# Tuning a minibinder against an aphid DUF4806 protein

The target was a DUF4806 domain-containing protein from Aphidinae.

Target sequence: MAQRMEIIESRLENIPSYDISNFNNNDSSLIDRDFNISLDNLIDLEIFEEKISGSKEFRTQLVNKLSYIGGKHVKAMVKRVMGKLFKDELLKDFSYTGKKGKKKFCSLGCTSVIFDAVKKQNKFQNSSQNEMEEIIKYVLAQAPFNLKRISDKNFSA

Starting binder: GGKKKKKSKKEKLIEKLEEQMENYLEALIKYIYNLQNSLNEIKKSGENNEKLIKKLIIEIEFAKRFAKRSLKKFKEAIEFVEKL

Co-folded model of the target and the binder:
Amino acid sequence: MAQRMEIIESRLENIPSYDISNFNNNDSSLIDRDFNISLDNLIDLEIFEEKISGSKEFRTQLVNKLSYIGGKHVKAMVKRVMGKLFKDELLKDFSYTGKKGKKKFCSLGCTSVIFDAVKKQNKFQNSSQNEMEEIIKYVLAQAPFNLKRISDKNFSA
Amino acid sequence: GGKKKKKSKKEKLIEKLEEQMENYLEALIKYIYNLQNSLNEIKKSGENNEKLIKKLIIEIEFAKRFAKRSLKKFKEAIEFVEKL
């Protein structure tokens, strides 16, 4: 235990620390790339989550960019936002409340970002959180089915 | 040969936690090293790519913060099991 942990700790200490305090609050370069963020694994998600919780500027820019996705109605917008943020390979491991041995989606910073992005649309500013939650539950439930459907098509061909 | 000493359930759980920690943090450290290599390549290229450099620095810094937090959580979990 101590030897393995010391090796890992030493490797982390050898990674240079950067002073990011001079990166201004108004610097749009925090999310300057294409907002087609397709998170497909847990490590990428956790680092993304760290940025949301650790940078108010990153979170604000993310909400703004996601709000531009829009949609005909709340269901369409939530589905589009979920599809831009996550691949089904990641979503299949989640349920909204974390039941049946799955990881908990509702505690993610991404969840509150989705709600804020939808409500930033004037026509959706009065949307209920319950409505958005039910849509997220549906998207999460569909992820394993979507992956199986793709696999079945490839096998049948 | 020799026979291995029978490990308690407690010792088996600690070894499992250590293996999970090692696998998880090694993957994360490799990710960080890849980002640092990309950052160094961009700096050496001489291109004025200040936005990309800032993005890479931010990603590396938050990945390192996450890795340190993950290590702390593994230490706490192992200490909890040791006290049972």

Nothing here was measured in an experiment: all structures and effects on binding were computed predictions.

## The outer contacts

The first candidate was K54D+E59A, both on the binder's second helix. K54 had rested on target F23 and formed a salt bridge with target D27, while E59 had paired with target K51. The modelled interface deteriorated, and no reliable pose emerged. Removing both charge pairs and placing an acid near target D27 probably contributed.

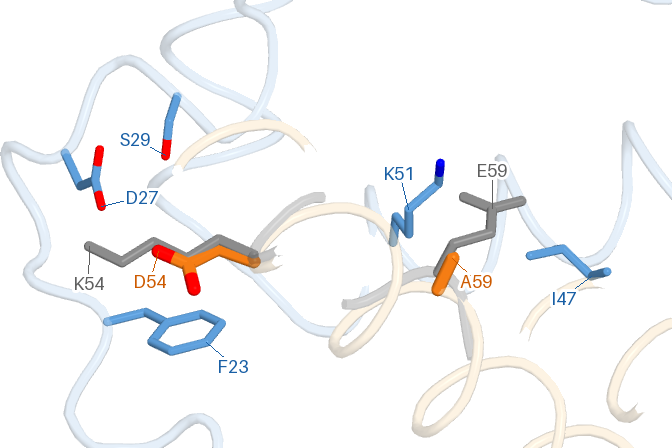
K54D+E59A overlaid on the template's pose near target F23, D27 and K51, with old side chains gray, new ones orange and target residues blue. Each close-up shows one of several predicted models, with close polar atoms joined by dashes; only those that persist from model to model count as bonds in the text.

E18Y+K54I changed E18, which had touched target M1 and hydrogen-bonded to its backbone, along with K54, the partner of target F23 and D27. It was predicted to bind worse, so the starting design remained the template. The binder could not be placed with confidence. Both candidates so far had removed the bridge to target D27, though neither tested that alone.

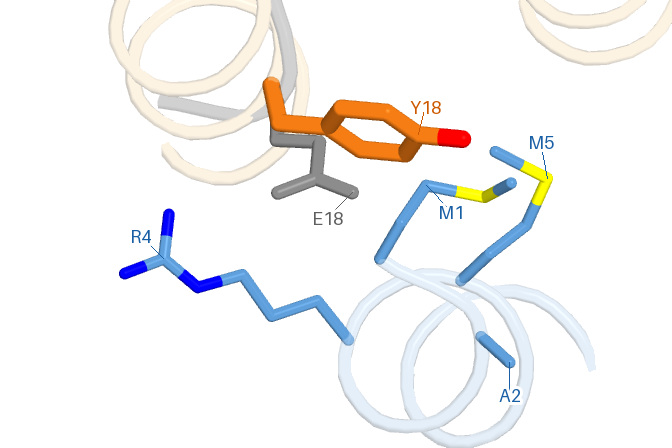
E18Y overlaid on the template's pose beside target M1, R4 and M5.

In Y24T+K55S, smaller hydroxyl-bearing residues replaced Y24, which had lain against target I43, and K55, which had touched target D32. The modelled interface improved, and this became the template. T24 made no lasting contact, but binder L28 now reached target I43. S55 met target R33, while binder L39 lost target Y18. Removing the bulky tyrosine may have let I43 settle against the leucine.

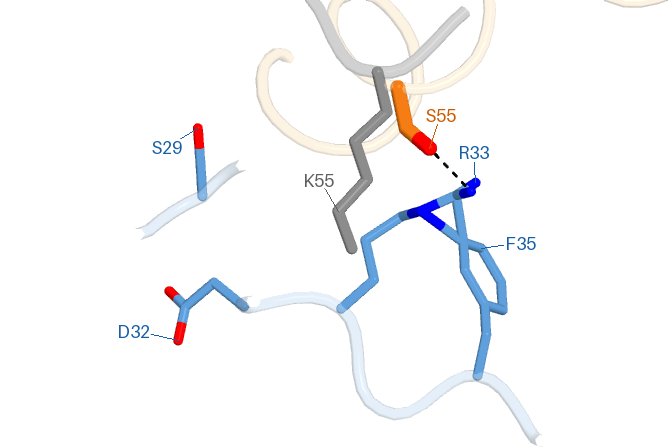
K55S with target S29, D32 and R33.

## Around target I47 and Y18

E18D+A63N shortened E18, which had no stable partner in this template, and enlarged A63, which had sat against target I47. The predicted loss was large, and there was no trustworthy pose to inspect. An alanine facing a hydrophobic side chain often marks a tight spot, so the larger, polar asparagine was a plausible cause.

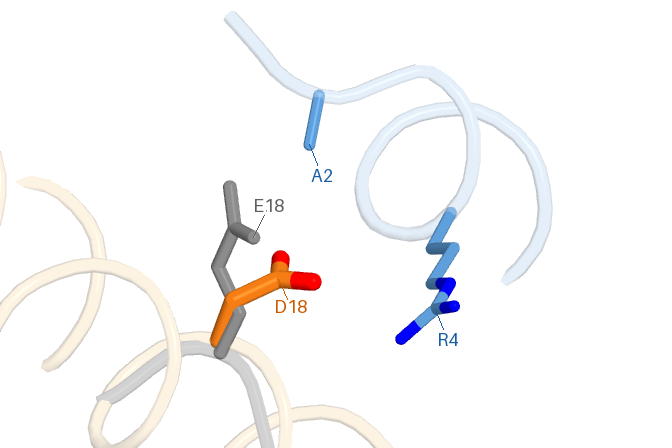
E18D overlaid on the template's pose near target A2 and R4.

Next came A27T+F66A. A27 had only grazed target I43, and F66 had leaned on target E46 and E50. The pair gave a predicted gain and was kept. T27 made fuller contact with target I43, and A66 touched target E46 and I47. Binder E59 gained a salt bridge to target R33, while binder E61 and R69 met target Y18 and E50, respectively. A large ring between two acids may have held the helices apart, although T27 could also have helped.

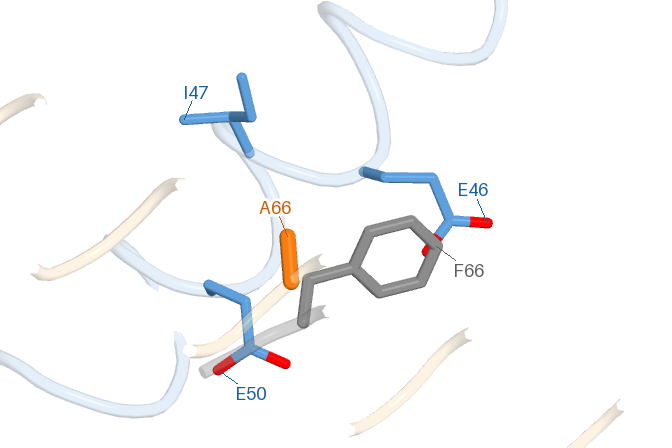
F66A facing target E46, I47 and E50.

The single mutation I57Q replaced an isoleucine that had touched target Y18 and F23. This candidate was predicted to bind better and became the template. Q57 kept only target Y18, but its neighbours rearranged: binder Q36 reached target P16, binder L39 regained target Y18, and binder F62 met target F23. Some contacts went, including the bridge to target R33. Glutamine, flexible and unbranched near the backbone, perhaps accommodated this target loop more easily.

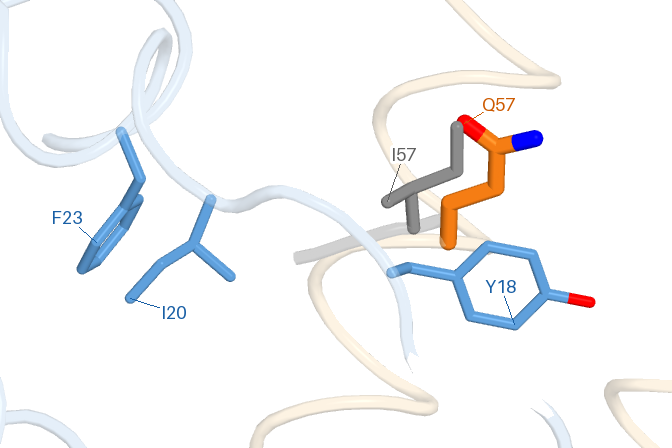
I57Q beside target Y18, I20 and F23.

L28M+I58E+F62M+A63F altered a group of nonpolar residues. On the target, L28 had touched I43 and I47, I58 had touched F23, F62 had spanned I20, F23, E50 and K51, and A63 had faced I47. The modelled interface deteriorated sharply. M28 shifted to target E50, E58 lay against target I20 and F23, and M62 retained only target K51. F63 spread across target I47, E50 and K51, while binder A66 lost I47. Crowding at position 63 and losing the ring at 62 were likely contributors, but could not be separated from the other changes.

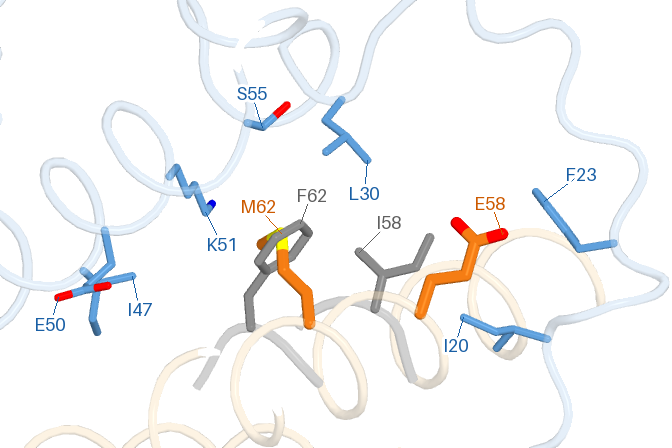
I58E+F62M among target I20, F23, E50 and K51.

## The first binder helix and its neighbours

E18L+L28F changed E18, which had just brushed target R4, and L28, which had rested on target I43 and I47. The result was a predicted gain, and both mutations were carried forward. L18 lay against target M1 and R4, and F28 kept both isoleucines. Binder E15 formed a salt bridge with target R4, and binder E22 and L25 reached target I8 and L12, respectively. Added hydrophobic surface at the two sites may have seated the first helix more snugly.

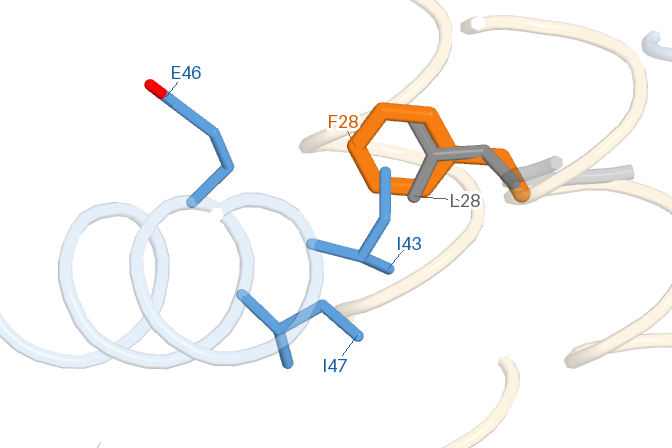
L28F with target I43, E46 and I47.

L18Y+A67T enlarged L18, the neighbour of target M1 and R4, and A67, which had faced target L12. It was predicted to bind worse and was dropped. Binder Y18 kept the leucine's partners, added target M5 and hydrogen-bonded to the backbone of target M1. T67 still touched target L12. However, binder L25 and I29 both lost target L12, and binder E22 lost target I8, suggesting that the extra bulk gained local contacts while displacing the middle of the helix.

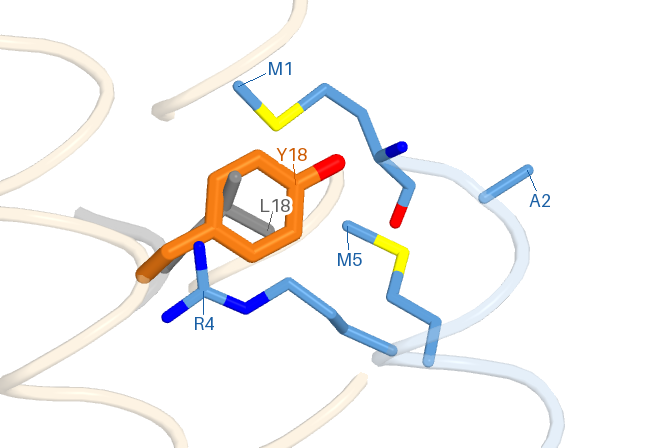
Binder L18Y beside target M1, R4 and M5.

In F28P+K51I, the replaced residues were F28, on target I43 and I47, and binder K51, in glancing contact with target S29. A large predicted loss followed. P28 kept only target I43, I51 found no steady partner, and packing against target I8, L12 and I47 thinned elsewhere. Proline probably distorted the helix as well as removing a broad hydrophobic surface.

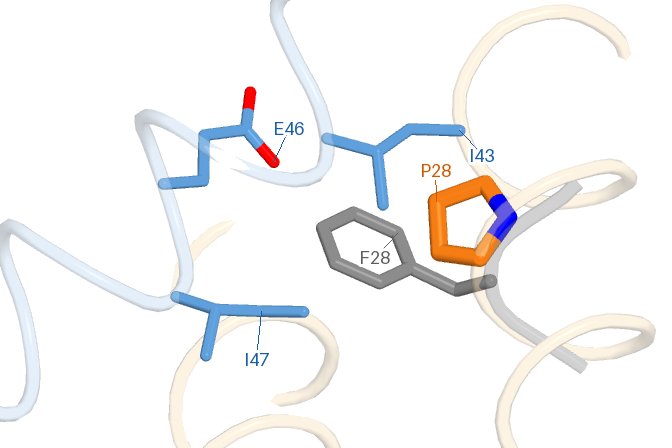
F28P opposite target I43, E46 and I47.

L25K+K73Y replaced L25, which had touched target I8 and L12, and K73, which had scarcely reached target E46. This candidate was predicted to bind much worse and had no dependable pose. One possibility was repulsion between K25 and the nearby target arginines, R4 and R11.

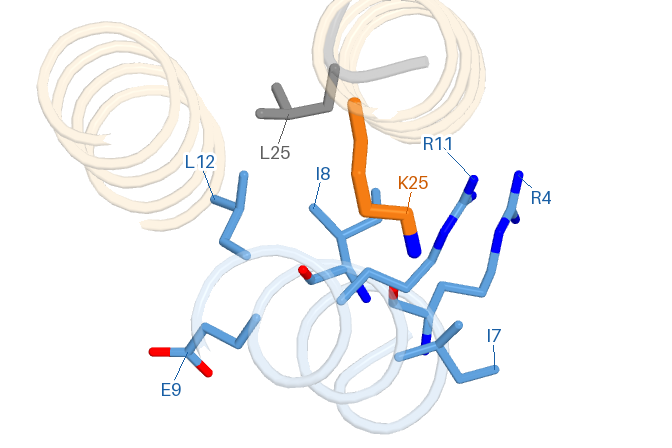
L25K overlaid on the template's pose near target R4, I8, R11 and L12.

## Across both binder helices

The next candidate was L25I+K51L+F62E+L71F. L25 had met target I8 and L12, and binder K51 had skimmed target S29. F62 had sat among target I20, F23, E50 and K51, and L71 against target I8 and E9. The modelled interface deteriorated greatly, leaving the binder's placement uncertain. F62E was a reasonable suspect, since it exchanged a well-surrounded ring for an acid beside target E50, but it was not tested alone.

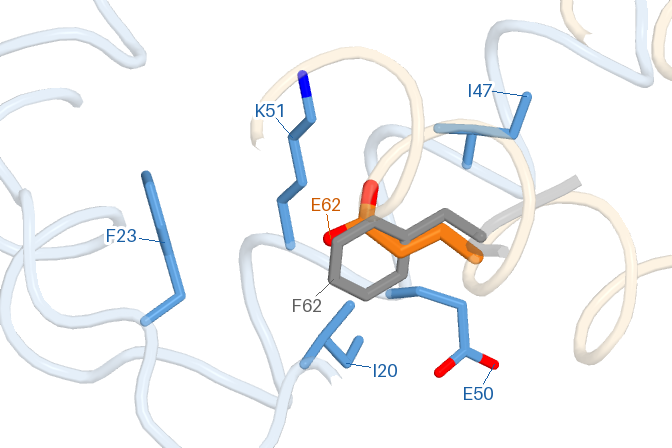
F62E with target I20, F23, E50 and K51.

E22R+Y31F+L52F+I58A also involved both helices. E22 had paired with target R4 and touched target I8, and Y31 had lain on target I47. L52 had grazed target R33, while I58 had covered target I20 and F23. The predicted loss was large, with no convincing pose. Reversing the charge opposite target R4 or uncovering the hydrophobic loop residues could have accounted for it.

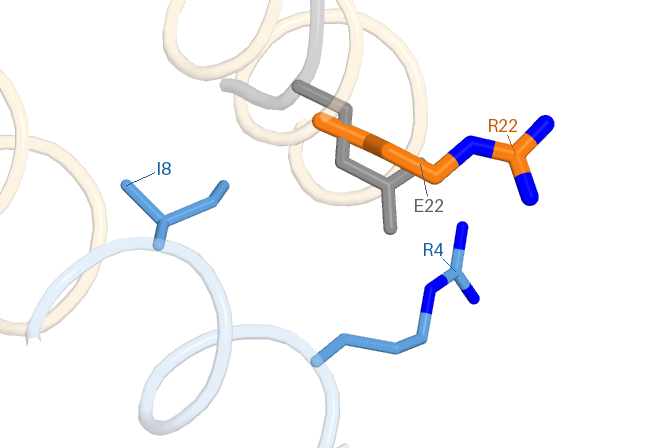
E22R overlaid on the template's pose beside target R4 and I8.

L18I+A66V introduced beta-branched residues where L18 had touched target M1 and R4, and A66 target E46 and I47. Predicted binding was far worse. Both positions kept their partners and V66 added target E50, although binder F62 lost target I20. These contacts did not explain so large a change. Together with the earlier gain that included F66A, the result suggested that position 66 suited a very small residue.

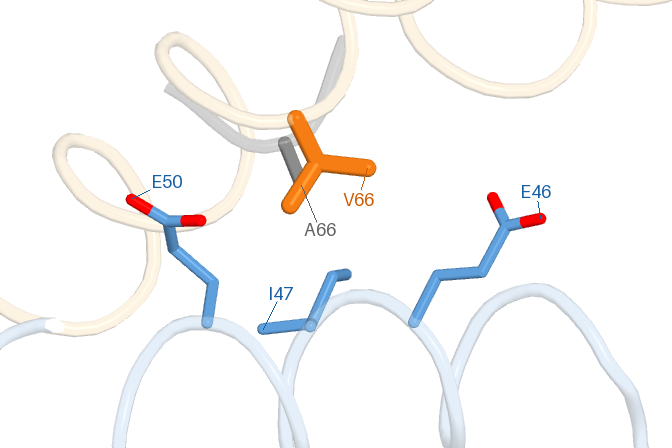
A66V facing target E46, I47 and E50.

In I60Q+R65L, the old isoleucine had rested on target Y18, and the old arginine on target I20 and E50. The modelled interface deteriorated markedly. Q60 only skimmed target I15, P16 and Y18, while L65 kept target E50 but lost I20. Both mutations appeared to loosen the hold on the target loop, and R65L also removed a positive charge beside an acid.

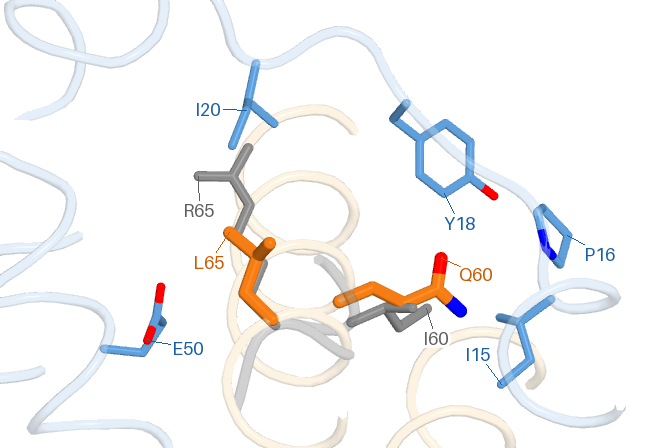
I60Q+R65L with target I15, P16, Y18, I20 and E50.

F28T+I29V changed adjacent residues: F28 had covered target I43 and I47, and I29 had touched target R11 and L12. It brought a predicted loss, leaving the template unchanged. T28 hardly reached target I43, and V29 made only faint contact with target R11 and L12. The shorter side chains apparently could not span the gap to the target's helices.

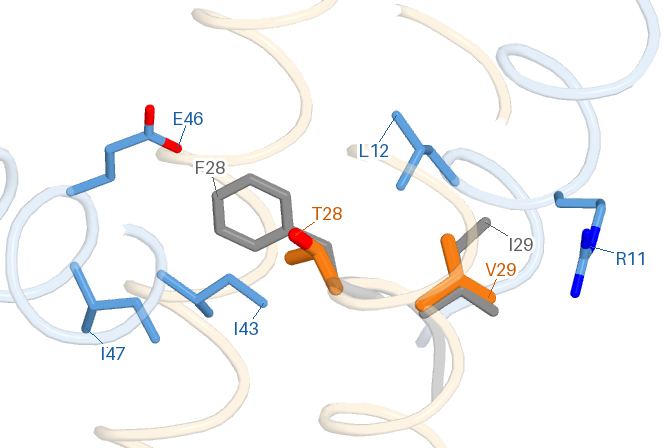
F28T+I29V near target R11, L12, I43 and I47.

L25E+Y31K+I58Q+R69K came next. L25 had contacted target I8 and L12, Y31 target I47, and I58 target I20 and F23, while R69 had formed a salt bridge with target E50. The modelled interface improved, making this the template. E25 still touched target I8, and K31 lay along target I43 and paired with target D44. Q58 and K69 preserved their predecessors' contacts. Binder K51 and S55 also reached target I31, and S55 hydrogen-bonded to target D34. Long polar side chains can pack through their carbon stems while leaving their tips exposed, which may explain why they fitted here. The new salt bridge and an acid near the target's arginines may also have helped, though no mutation was isolated.

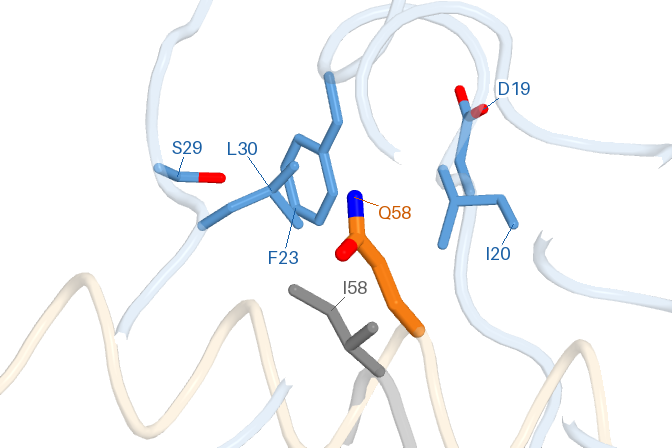
I58Q beside target I20, F23 and L30.

K68P+E82D replaced K68, which had lightly touched target L12, and E82, which had rested on target M1. It was predicted to bind worse and was set aside. P68 sat against target L12 and D82 kept target M1. Binder E25 gained target R11, but binder E26 lost its salt bridge to that arginine and binder I29 lost contact with it too. A proline within the second helix may have shifted the binder's fit.

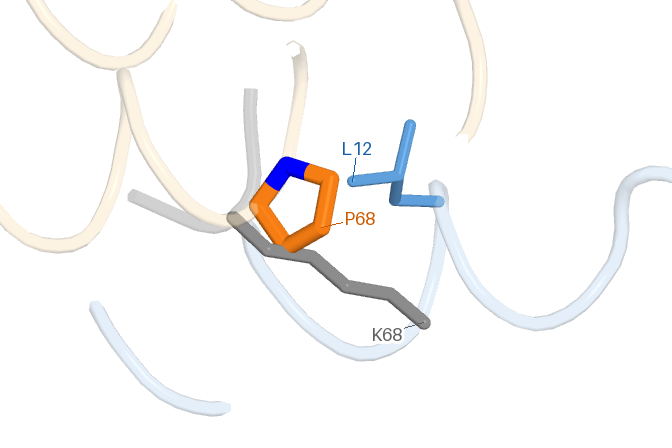
K68P next to target L12.

## The whole interface

The best design was the template reached with L25E+Y31K+I58Q+R69K, which also carried Y24T+K55S, A27T+F66A, I57Q and E18L+L28F. It was predicted to bind far better than the starting design, and its interface was modelled with confidence.

Final binder: GGKKKKKSKKEKLIEKLLEQMENTEETFIKKIYNLQNSLNEIKKSGENNEKLIKSLQQEIEFAKRAAKKSLKKFKEAIEFVEKL

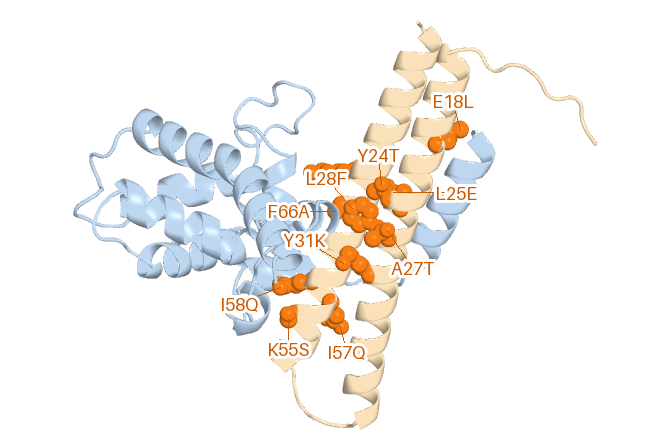
The final complex, with the target pale blue, the binder pale orange and side chains that differ from the start as orange spheres.

Because most mutations came in groups, the preferences at single positions remained inferences. The predictions favored a hydrophobic centre that combined large and small side chains. Binder F28 covered target I43 and I47, and binder F62 lay among target I20, E50 and K51, while alanines at binder positions 63, 66 and 67 left room for target I47 and L12. Aliphatic residues suited binder position 18 (leucine on target M1 and R4), position 29 (isoleucine on target R11 and L12) and position 60 (isoleucine on target Y18).

Around that centre, the predictions favored polar residues matched to their surroundings. Binder Q57 and Q58 lay along the target loop, whose backbone was hydrogen-bonded by binder E61 and K64, neither of which was varied. Binder glutamates faced target R4, R11 and K51, and binder K31, K54 and K69 paired with target D44, D27 and E50, respectively. The predictions argued against prolines within the helices, anything larger than alanine at binder positions 63, 66 and 67, shrinking the side chains at 28 and 62, removing the lysine at 54, and placing positive charges opposite target R4 and R11.